# Designing a minibinder against a bacterial thioredoxin family protein

The target is a bacterial thioredoxin family protein: MDNKLKISTLEELEIILSSQKAVLLYFSTTSCNVGEALEPKIIALINSSFPKISFYSIDINFSPDIAAKFSAFVEPTILVFFEGKETIRKSRNISVFELQETIQRLYNLIFE

The starting binder is: QEELKDEEEKIKDLKIILSRFLLIFVLFARKLRKAKENGSSDEEFRKLEENFIEALEEIIEQAREFEEMLEEEEEERRRRKKRKQ

In silico complex, binder last:
Amino acid sequence: MDNKLKISTLEELEIILSSQKAVLLYFSTTSCNVGEALEPKIIALINSSFPKISFYSIDINFSPDIAAKFSAFVEPTILVFFEGKETIRKSRNISVFELQETIQRLYNLIFE
Amino acid sequence: QEELKDEEEKIKDLKIILSRFLLIFVLFARKLRKAKENGSSDEEFRKLEENFIEALEEIIEQAREFEEMLEEEEEERRRRKKRKQ
């Protein structure tokens, strides 16, 4: 179950982005305590408020080619894609409330 | 080096704004086509138009704020040049 939430290759990610309407990518490393504390809050937010968004985590050290392609080396970094387009990018000190408000506006347009 | 990183972040921000515009236009076109196919009422078309205009105005405001930021940076660069001369 946990292995379906992690992406390690670019090929895997590009299939996901081309086939899924709404994707959130969470970039971090296990050495970042802030990233580890934030990730469960983001998963809870998606499950409770945005169930049509698919959540995937990416380890920057394990998949540096993915981090390079999306310029996501700052941890944590959250990217949200709607219909394959990167529309939200937040890094470092991420406010869950601000993220929720930004996602909500686009989510409603797409799914309502 | 720091200047190059700042330019890369500005390009990313611009790409996000552009992506939001493209998304809104594609969604409106699809919803309009579907409404025509379904024989939707005048009220349903009006609500569709209102939602699109509202979303567009939000993205236009974001684009204007980004443009204002670029103008302020250009002015500050001119002031720094003037002080060095």

All structures and binding effects here come from computation, not measurement.

## The binder's first helix and the target's strand

Step 1. Does predicted binding rise after mutating the binder's leucine 22 to valine and arginine 30 to lysine? Leu22 rests against target Lys85, and Arg30 forms a salt bridge with target Glu83.

Result: No, it falls, and the starting design remains the current lead. No reliable pose emerges. Both replacements are shorter, so reach may matter.

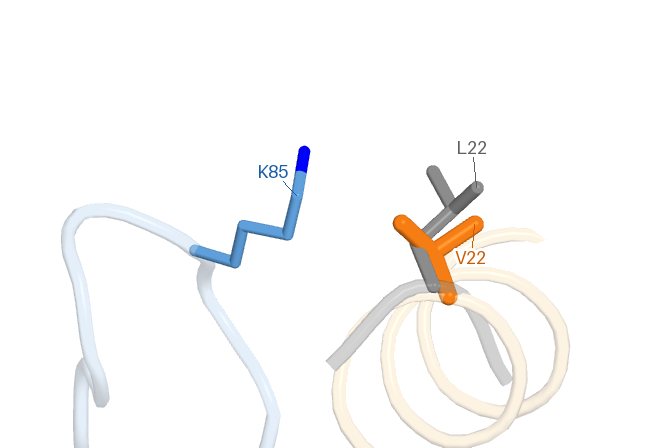
Leucine 22 to valine beside Lys85, with the old side chain gray, the new one orange and target residues blue. In every panel, a dashed line is a polar contact in that particular model; some don't hold up in repeat predictions, and the text doesn't count them.

Step 2. Do serine 19 to glutamate, arginine 20 to threonine and leucine 23 to serine make a stronger predicted binder? Ser19 touches target Lys85, Arg20 hydrogen-bonds to the target's Thr87 backbone, and Leu23 lies against target Phe82, Glu83 and Ile110.

Result: No, a far weaker one, with no dependable placement. Threonine probably cannot reach that backbone, and serine gives up hydrophobic surface.

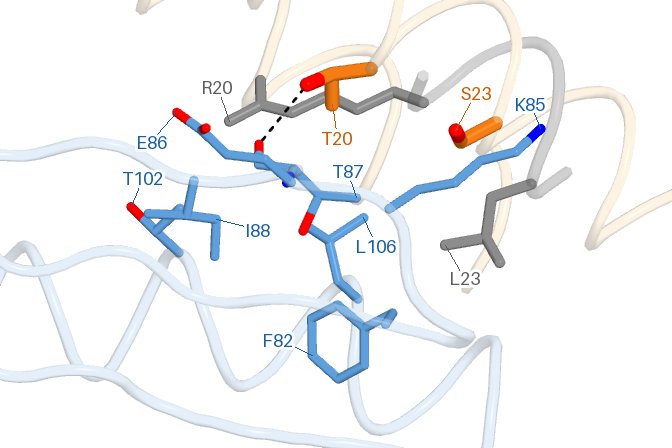
Arginine 20 to threonine and leucine 23 to serine, near target Phe82, Thr87 and Leu106.

Step 3. Would arginine 20 to threonine with leucine 23 to isoleucine impair modelled recognition? These residues meet the target around Thr87 and Phe82, respectively.

Result: Yes, it would suffer, and the pose is uncertain. Keeping position 23 hydrophobic is not enough here, perhaps because Arg20 is missing or isoleucine branches too near the backbone.

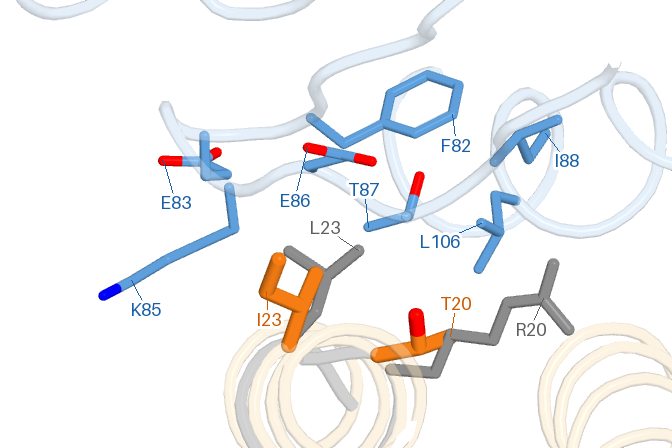
Arginine 20 to threonine and leucine 23 to isoleucine, near target Phe82, Glu83 and Thr87.

## Along the binder's first helix

Step 4. Does computed binding rise with isoleucine 24 to methionine and arginine 30 to lysine? Ile24 touches target Leu109, while Arg30 pairs with target Glu83.

Result: No, it falls sharply, leaving no credible pose. The longer methionine may crowd the target, though its effect cannot be separated from lysine's.

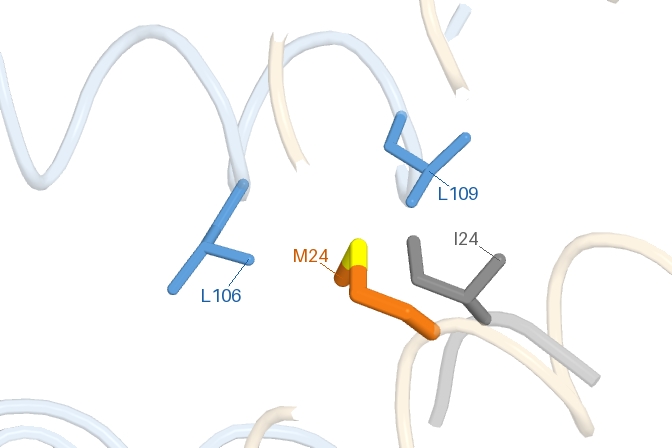
Isoleucine 24 to methionine, near target Leu106 and Leu109.

Step 5. Is a variant with isoleucine 16 to proline and arginine 30 to valine predicted to bind more strongly? Ile16 covers target Glu86, Thr87 and Arg89, and Arg30 bridges to target Glu83.

Result: No, much more weakly, and its position is unresolved. Proline lacks the backbone hydrogen a helix needs and likely distorts this one.

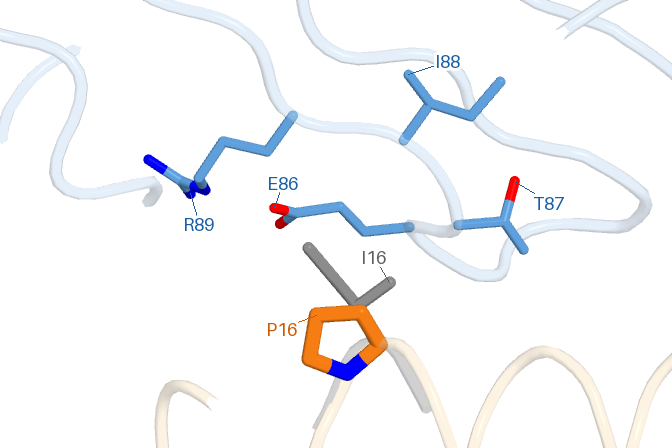
Isoleucine 16 to proline, overlaid on the earlier pose beside target Glu86, Thr87 and Arg89.

Step 6. Would arginine 30 to leucine and lysine 31 to leucine harm predicted recognition? Next to Arg30's salt bridge, Lys31 hydrogen-bonds to the target backbone at Leu109 and Glu112.

Result: Yes, severely, and no trustworthy complex forms. Leucine side chains cannot donate hydrogen bonds, so the hold on the target's tail is probably lost.

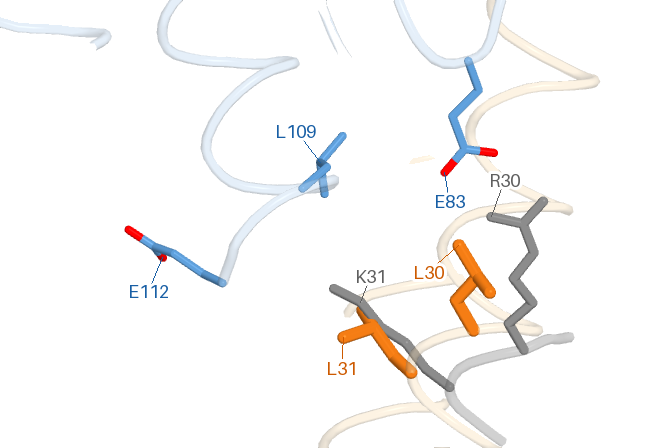
Leucines replacing Arg30 and Lys31, overlaid on the earlier pose near target Glu83, Leu109 and Glu112.

Step 7. Does modelled binding rise after leucine 27 to phenylalanine and arginine 30 to isoleucine? Leu27 sits against target Leu109 and Ile110, and Arg30 pairs with target Glu83.

Result: No, it drops, without a settled pose. Two hydrophobic replacements may be poor company for the acidic Glu83.

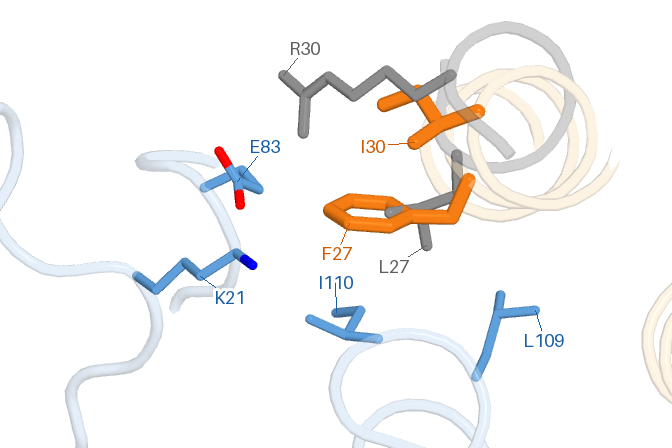
Leucine 27 to phenylalanine and arginine 30 to isoleucine, near target Glu83, Leu109 and Ile110.

## Across both binder helices

Step 8. Do isoleucine 16 to threonine and glutamate 58 to glycine give a stronger predicted binder? Ile16 lies along the target's strand, and Glu58, on the second helix, forms a salt bridge with target Arg105.

Result: No, a weaker one, with uncertain docking. Threonine offers less hydrophobic surface, and glycine may loosen the helix.

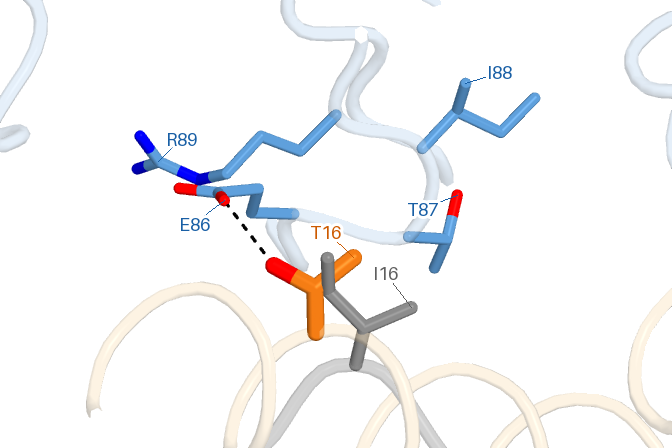
Isoleucine 16 to threonine, beside target Glu86, Thr87 and Arg89.

Step 9. Would arginine 30 to lysine and asparagine 51 to phenylalanine impair computed recognition? Arg30 pairs with target Glu83, while Asn51 only grazes target Leu109.

Result: Yes, it would decline, and no convincing pose appears. A large ring may not suit this edge of the interface, though the lysine could also be responsible.

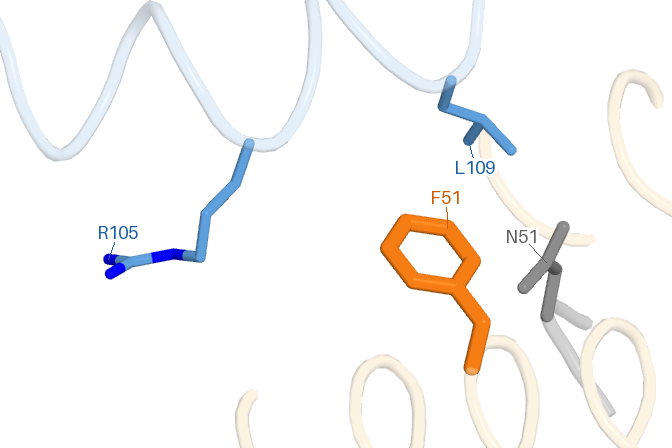
Asparagine 51 to phenylalanine, near target Arg105 and Leu109.

Step 10. Does predicted binding rise with leucine 23 to tyrosine, lysine 31 to asparagine and asparagine 51 to glycine? Leu23 adjoins target Phe82, Lys31 bonds to the target's tail, and Asn51 brushes target Leu109.

Result: No, it falls steeply, with no reliable placement. Tyrosine may be too large for its site, and asparagine too short to replace lysine.

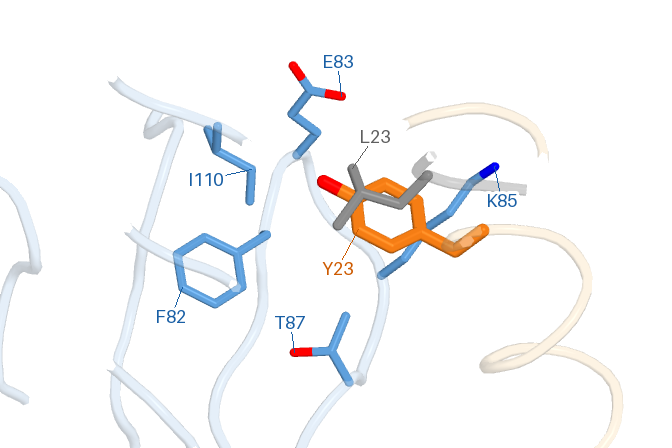
Leucine 23 to tyrosine, near target Phe82, Glu83 and Ile110.

Step 11. Are isoleucine 16 to aspartate and leucine 22 to methionine expected to strengthen binding? Both original residues lean on the target's strand, Ile16 around Glu86 and Leu22 at Lys85.

Result: No, they weaken it greatly, and the pose is unresolved. Aspartate plausibly sacrifices packing while bringing negative charge close to Glu86.

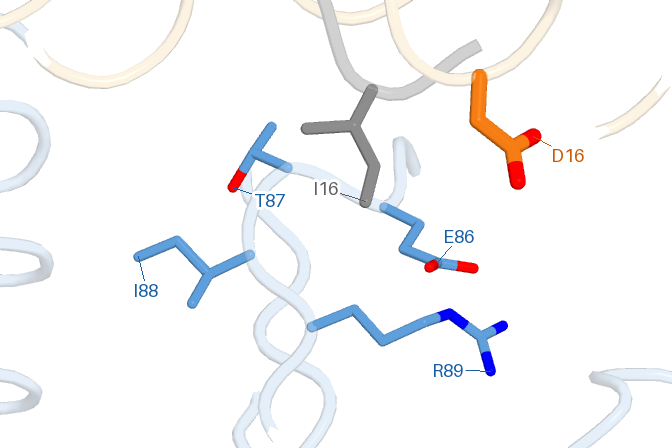
Isoleucine 16 to aspartate, beside target Glu86, Thr87 and Arg89.

Step 12. Would asparagine 51 to aspartate and glutamate 58 to phenylalanine hurt modelled recognition? Asn51 skims target Leu109, and Glu58 pairs with target Arg105.

Result: Yes, it would worsen, leaving no dependable pose. Phenylalanine is the likelier culprit, since it puts a nonpolar ring where an acid meets a positive charge.

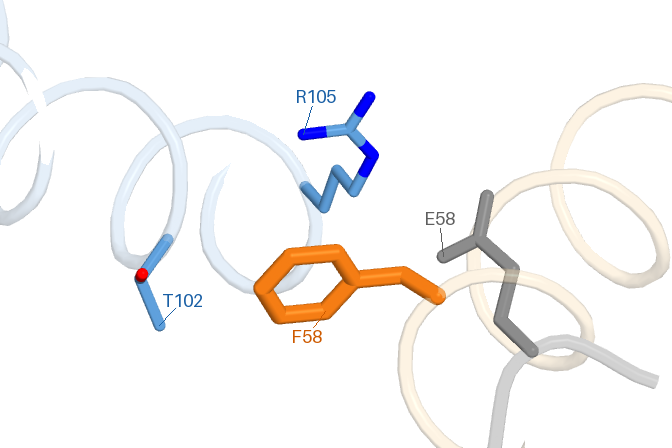
Glutamate 58 to phenylalanine, near target Thr102 and Arg105.

Step 13. Does computed binding rise after serine 19 to arginine, leucine 22 to glutamine and arginine 30 to threonine? Ser19 and Leu22 touch target Lys85, and Arg30 bridges to target Glu83.

Result: No, it plunges, and the binder cannot be placed with confidence. Arg19 may repel Lys85, while glutamine gives its nonpolar stem less hydrophobic cover.

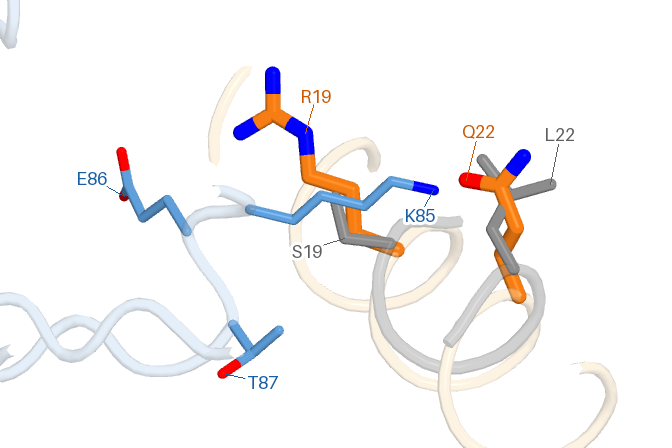
Serine 19 to arginine and leucine 22 to glutamine, beside target Lys85, Glu86 and Thr87.

Step 14. Do leucine 23 to proline, leucine 27 to phenylalanine and glutamate 58 to aspartate yield a stronger predicted binder? Both leucines contact target Ile110, and Glu58 reaches target Arg105.

Result: No, a much weaker one, lacking a credible pose. A proline in mid-helix probably disrupts the binding face, obscuring the other mutations' effects.

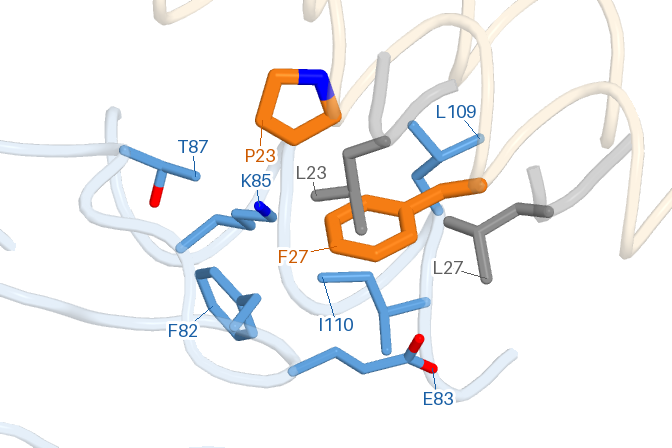
Leucine 23 to proline and leucine 27 to phenylalanine, near target Phe82, Leu109 and Ile110.

## The target's final helix and the neighboring strand

Step 15. Would isoleucine 24 to glycine and leucine 27 to histidine impair predicted recognition? Both original residues rest on target Leu109, and Leu27 also touches target Ile110.

Result: No, recognition would improve, and this variant becomes the current lead. His27 hydrogen-bonds to target Glu83 and keeps contact with Ile110, while Gly24 just brushes target Leu106 and Leu109. The binder's Arg20 now meets Leu106, and its Phe52 meets Leu109, perhaps because glycine makes room. Arg30's salt bridge disappears, so it seems dispensable here.

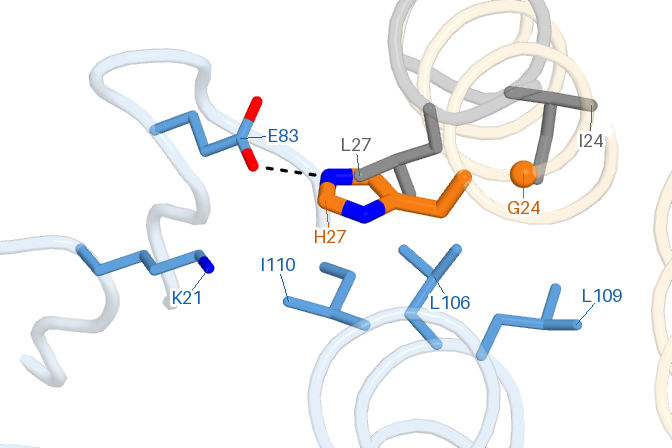
Isoleucine 24 to glycine and leucine 27 to histidine, near target Glu83, Leu106, Leu109 and Ile110.

Step 16. Does modelled binding rise with serine 19 to asparagine, arginine 33 to alanine and asparagine 51 to aspartate? Ser19 touches target Lys85, Arg33 has no lasting target contact, and Asn51 grazes target Leu109.

Result: Yes, it rises, and all three mutations join the current lead. Asn19 stays against Lys85 and adds a hydrogen bond to the target's Glu86 backbone. That may explain the gain, although no variant isolates it. Ala33 and Asp51 add no contacts, and Glu58 loses its salt bridge with target Arg105.

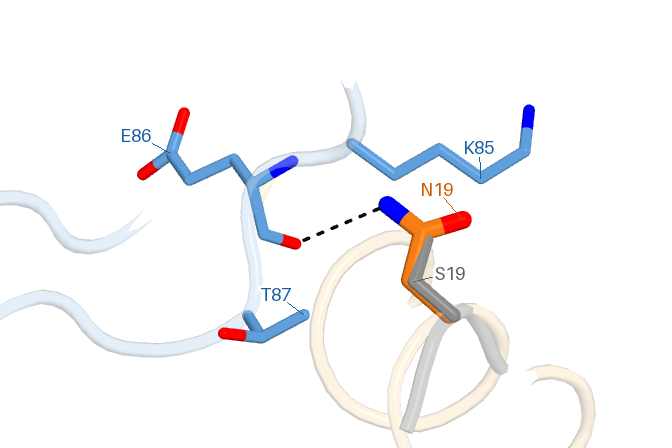
Serine 19 to asparagine, beside target Lys85, Glu86 and Thr87.

Step 17. Do phenylalanine 52 to tryptophan and glutamate 58 to phenylalanine make a stronger predicted binder than the current lead? Phe52 lies against target Leu109, and Glu58 now hydrogen-bonds to target Thr102.

Result: No, a far weaker one, with no trustworthy pose. Tryptophan may overfill its space, and phenylalanine cannot replace glutamate's hydrogen bond.

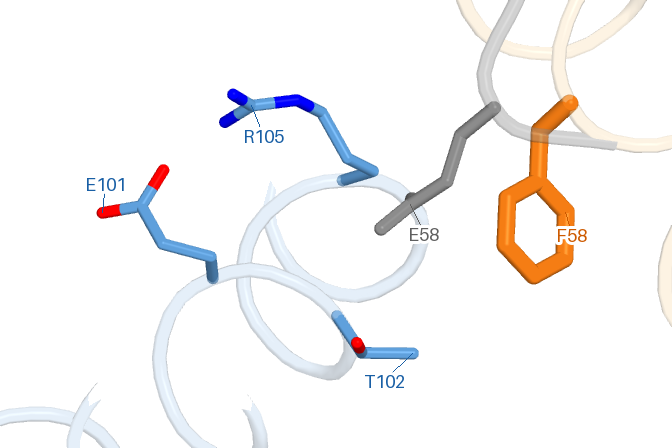
Glutamate 58 to phenylalanine, overlaid on the earlier pose near target Glu101, Thr102 and Arg105.

Step 18. Would glutamate 9 to methionine and alanine 55 to leucine impair computed recognition? Glu9 has no consistent target contact, and Ala55 only skims target Arg105 and Leu109.

Result: No, it would improve, so both enter the current lead. Leu55 nestles against target Arg105, Leu106 and Leu109, and Met9 lies along target Arg89. The binder's Lys12 trades contact with Arg89 for target Ser71, and Asp51 gains a hydrogen bond to target Asn108. Fuller hydrophobic packing from either mutation, or both, is a likely reason.

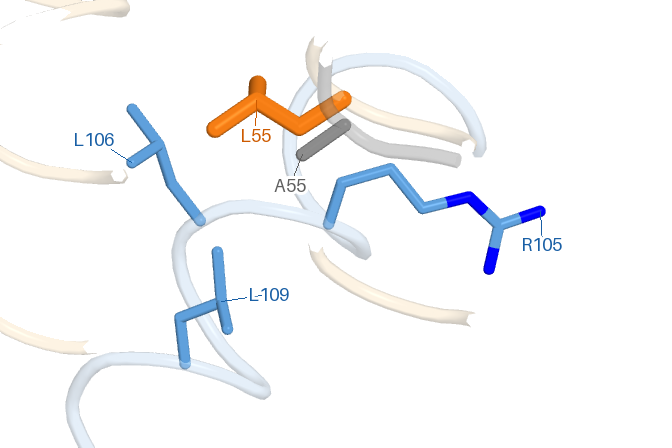
Alanine 55 to leucine, near target Arg105, Leu106 and Leu109.

Step 19. Does predicted binding rise after lysine 5 to glutamine, isoleucine 16 to threonine and arginine 20 to leucine? Lys5 makes no persistent target contact, Ile16 touches target Glu86 and Thr87, and Arg20 touches target Thr87 and Leu106.

Result: No, it falls, and the current lead stands. Gln5 stays clear of the target and Thr16 keeps the same neighbors, but Leu20 loses Thr87. Met9 leaves target Arg89, and Asp51's hydrogen bond breaks. The binder's Lys12 and Leu23 pick up some contacts, which apparently fail to offset a looser hold on the strand.

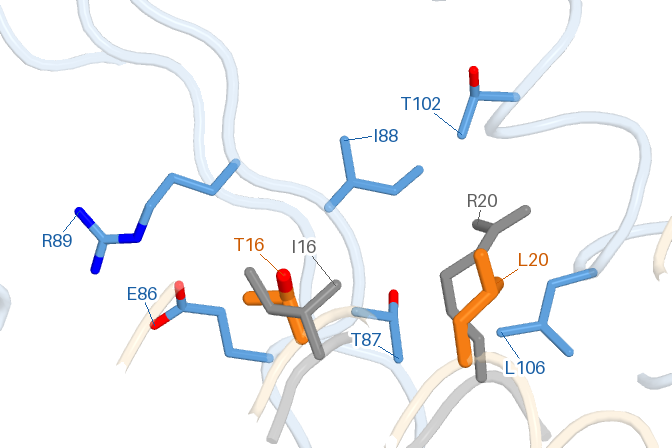
Isoleucine 16 to threonine and arginine 20 to leucine, near target Glu86, Thr87 and Leu106.

## The whole interface

The best design comes from step 18 and carries the mutations of steps 15, 16 and 18. It has a confidently modelled interface and is predicted to bind far better than the start.

Its sequence is: QEELKDEEMKIKDLKIILNRFLLGFVHFARKLAKAKENGSSDEEFRKLEEDFIELLEEIIEQAREFEEMLEEEEEERRRRKKRKQ

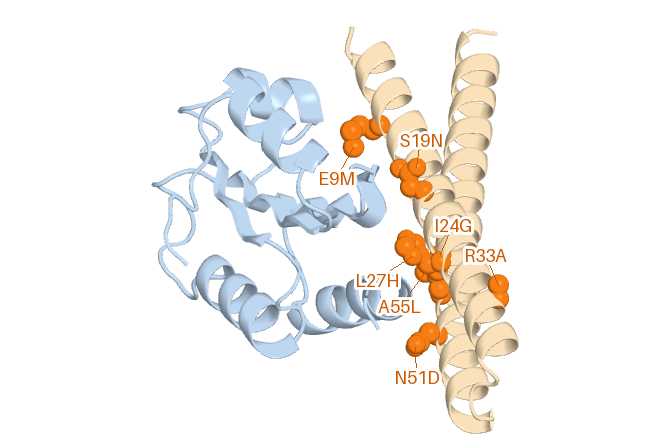
The final complex, with the target pale blue, the binder pale orange and the changed side chains as orange spheres.

What does this target want? Along its strand, the predictions favor hydrophobic Met9 and Ile16 on the binder, a neutral hydrogen-bonding Asn19, the long Arg20, and leucines at 22 and 23. Against its final helix, they favor Phe52 and Leu55 covering Leu109, with a tiny residue at 24 leaving room.

Around that patch, they favor polar binder residues: His27 for Glu83, Lys31 for the tail's backbone, Asp51 for Asn108, and Glu54 and Glu58, both salt-bridged to Arg105 in the final model.

The predictions disfavor prolines in the first helix, charge at 16 or 19, shorter residues at 20, and larger rings at 23, 52 or 58. Because every step combines mutations, each single preference remains an inference.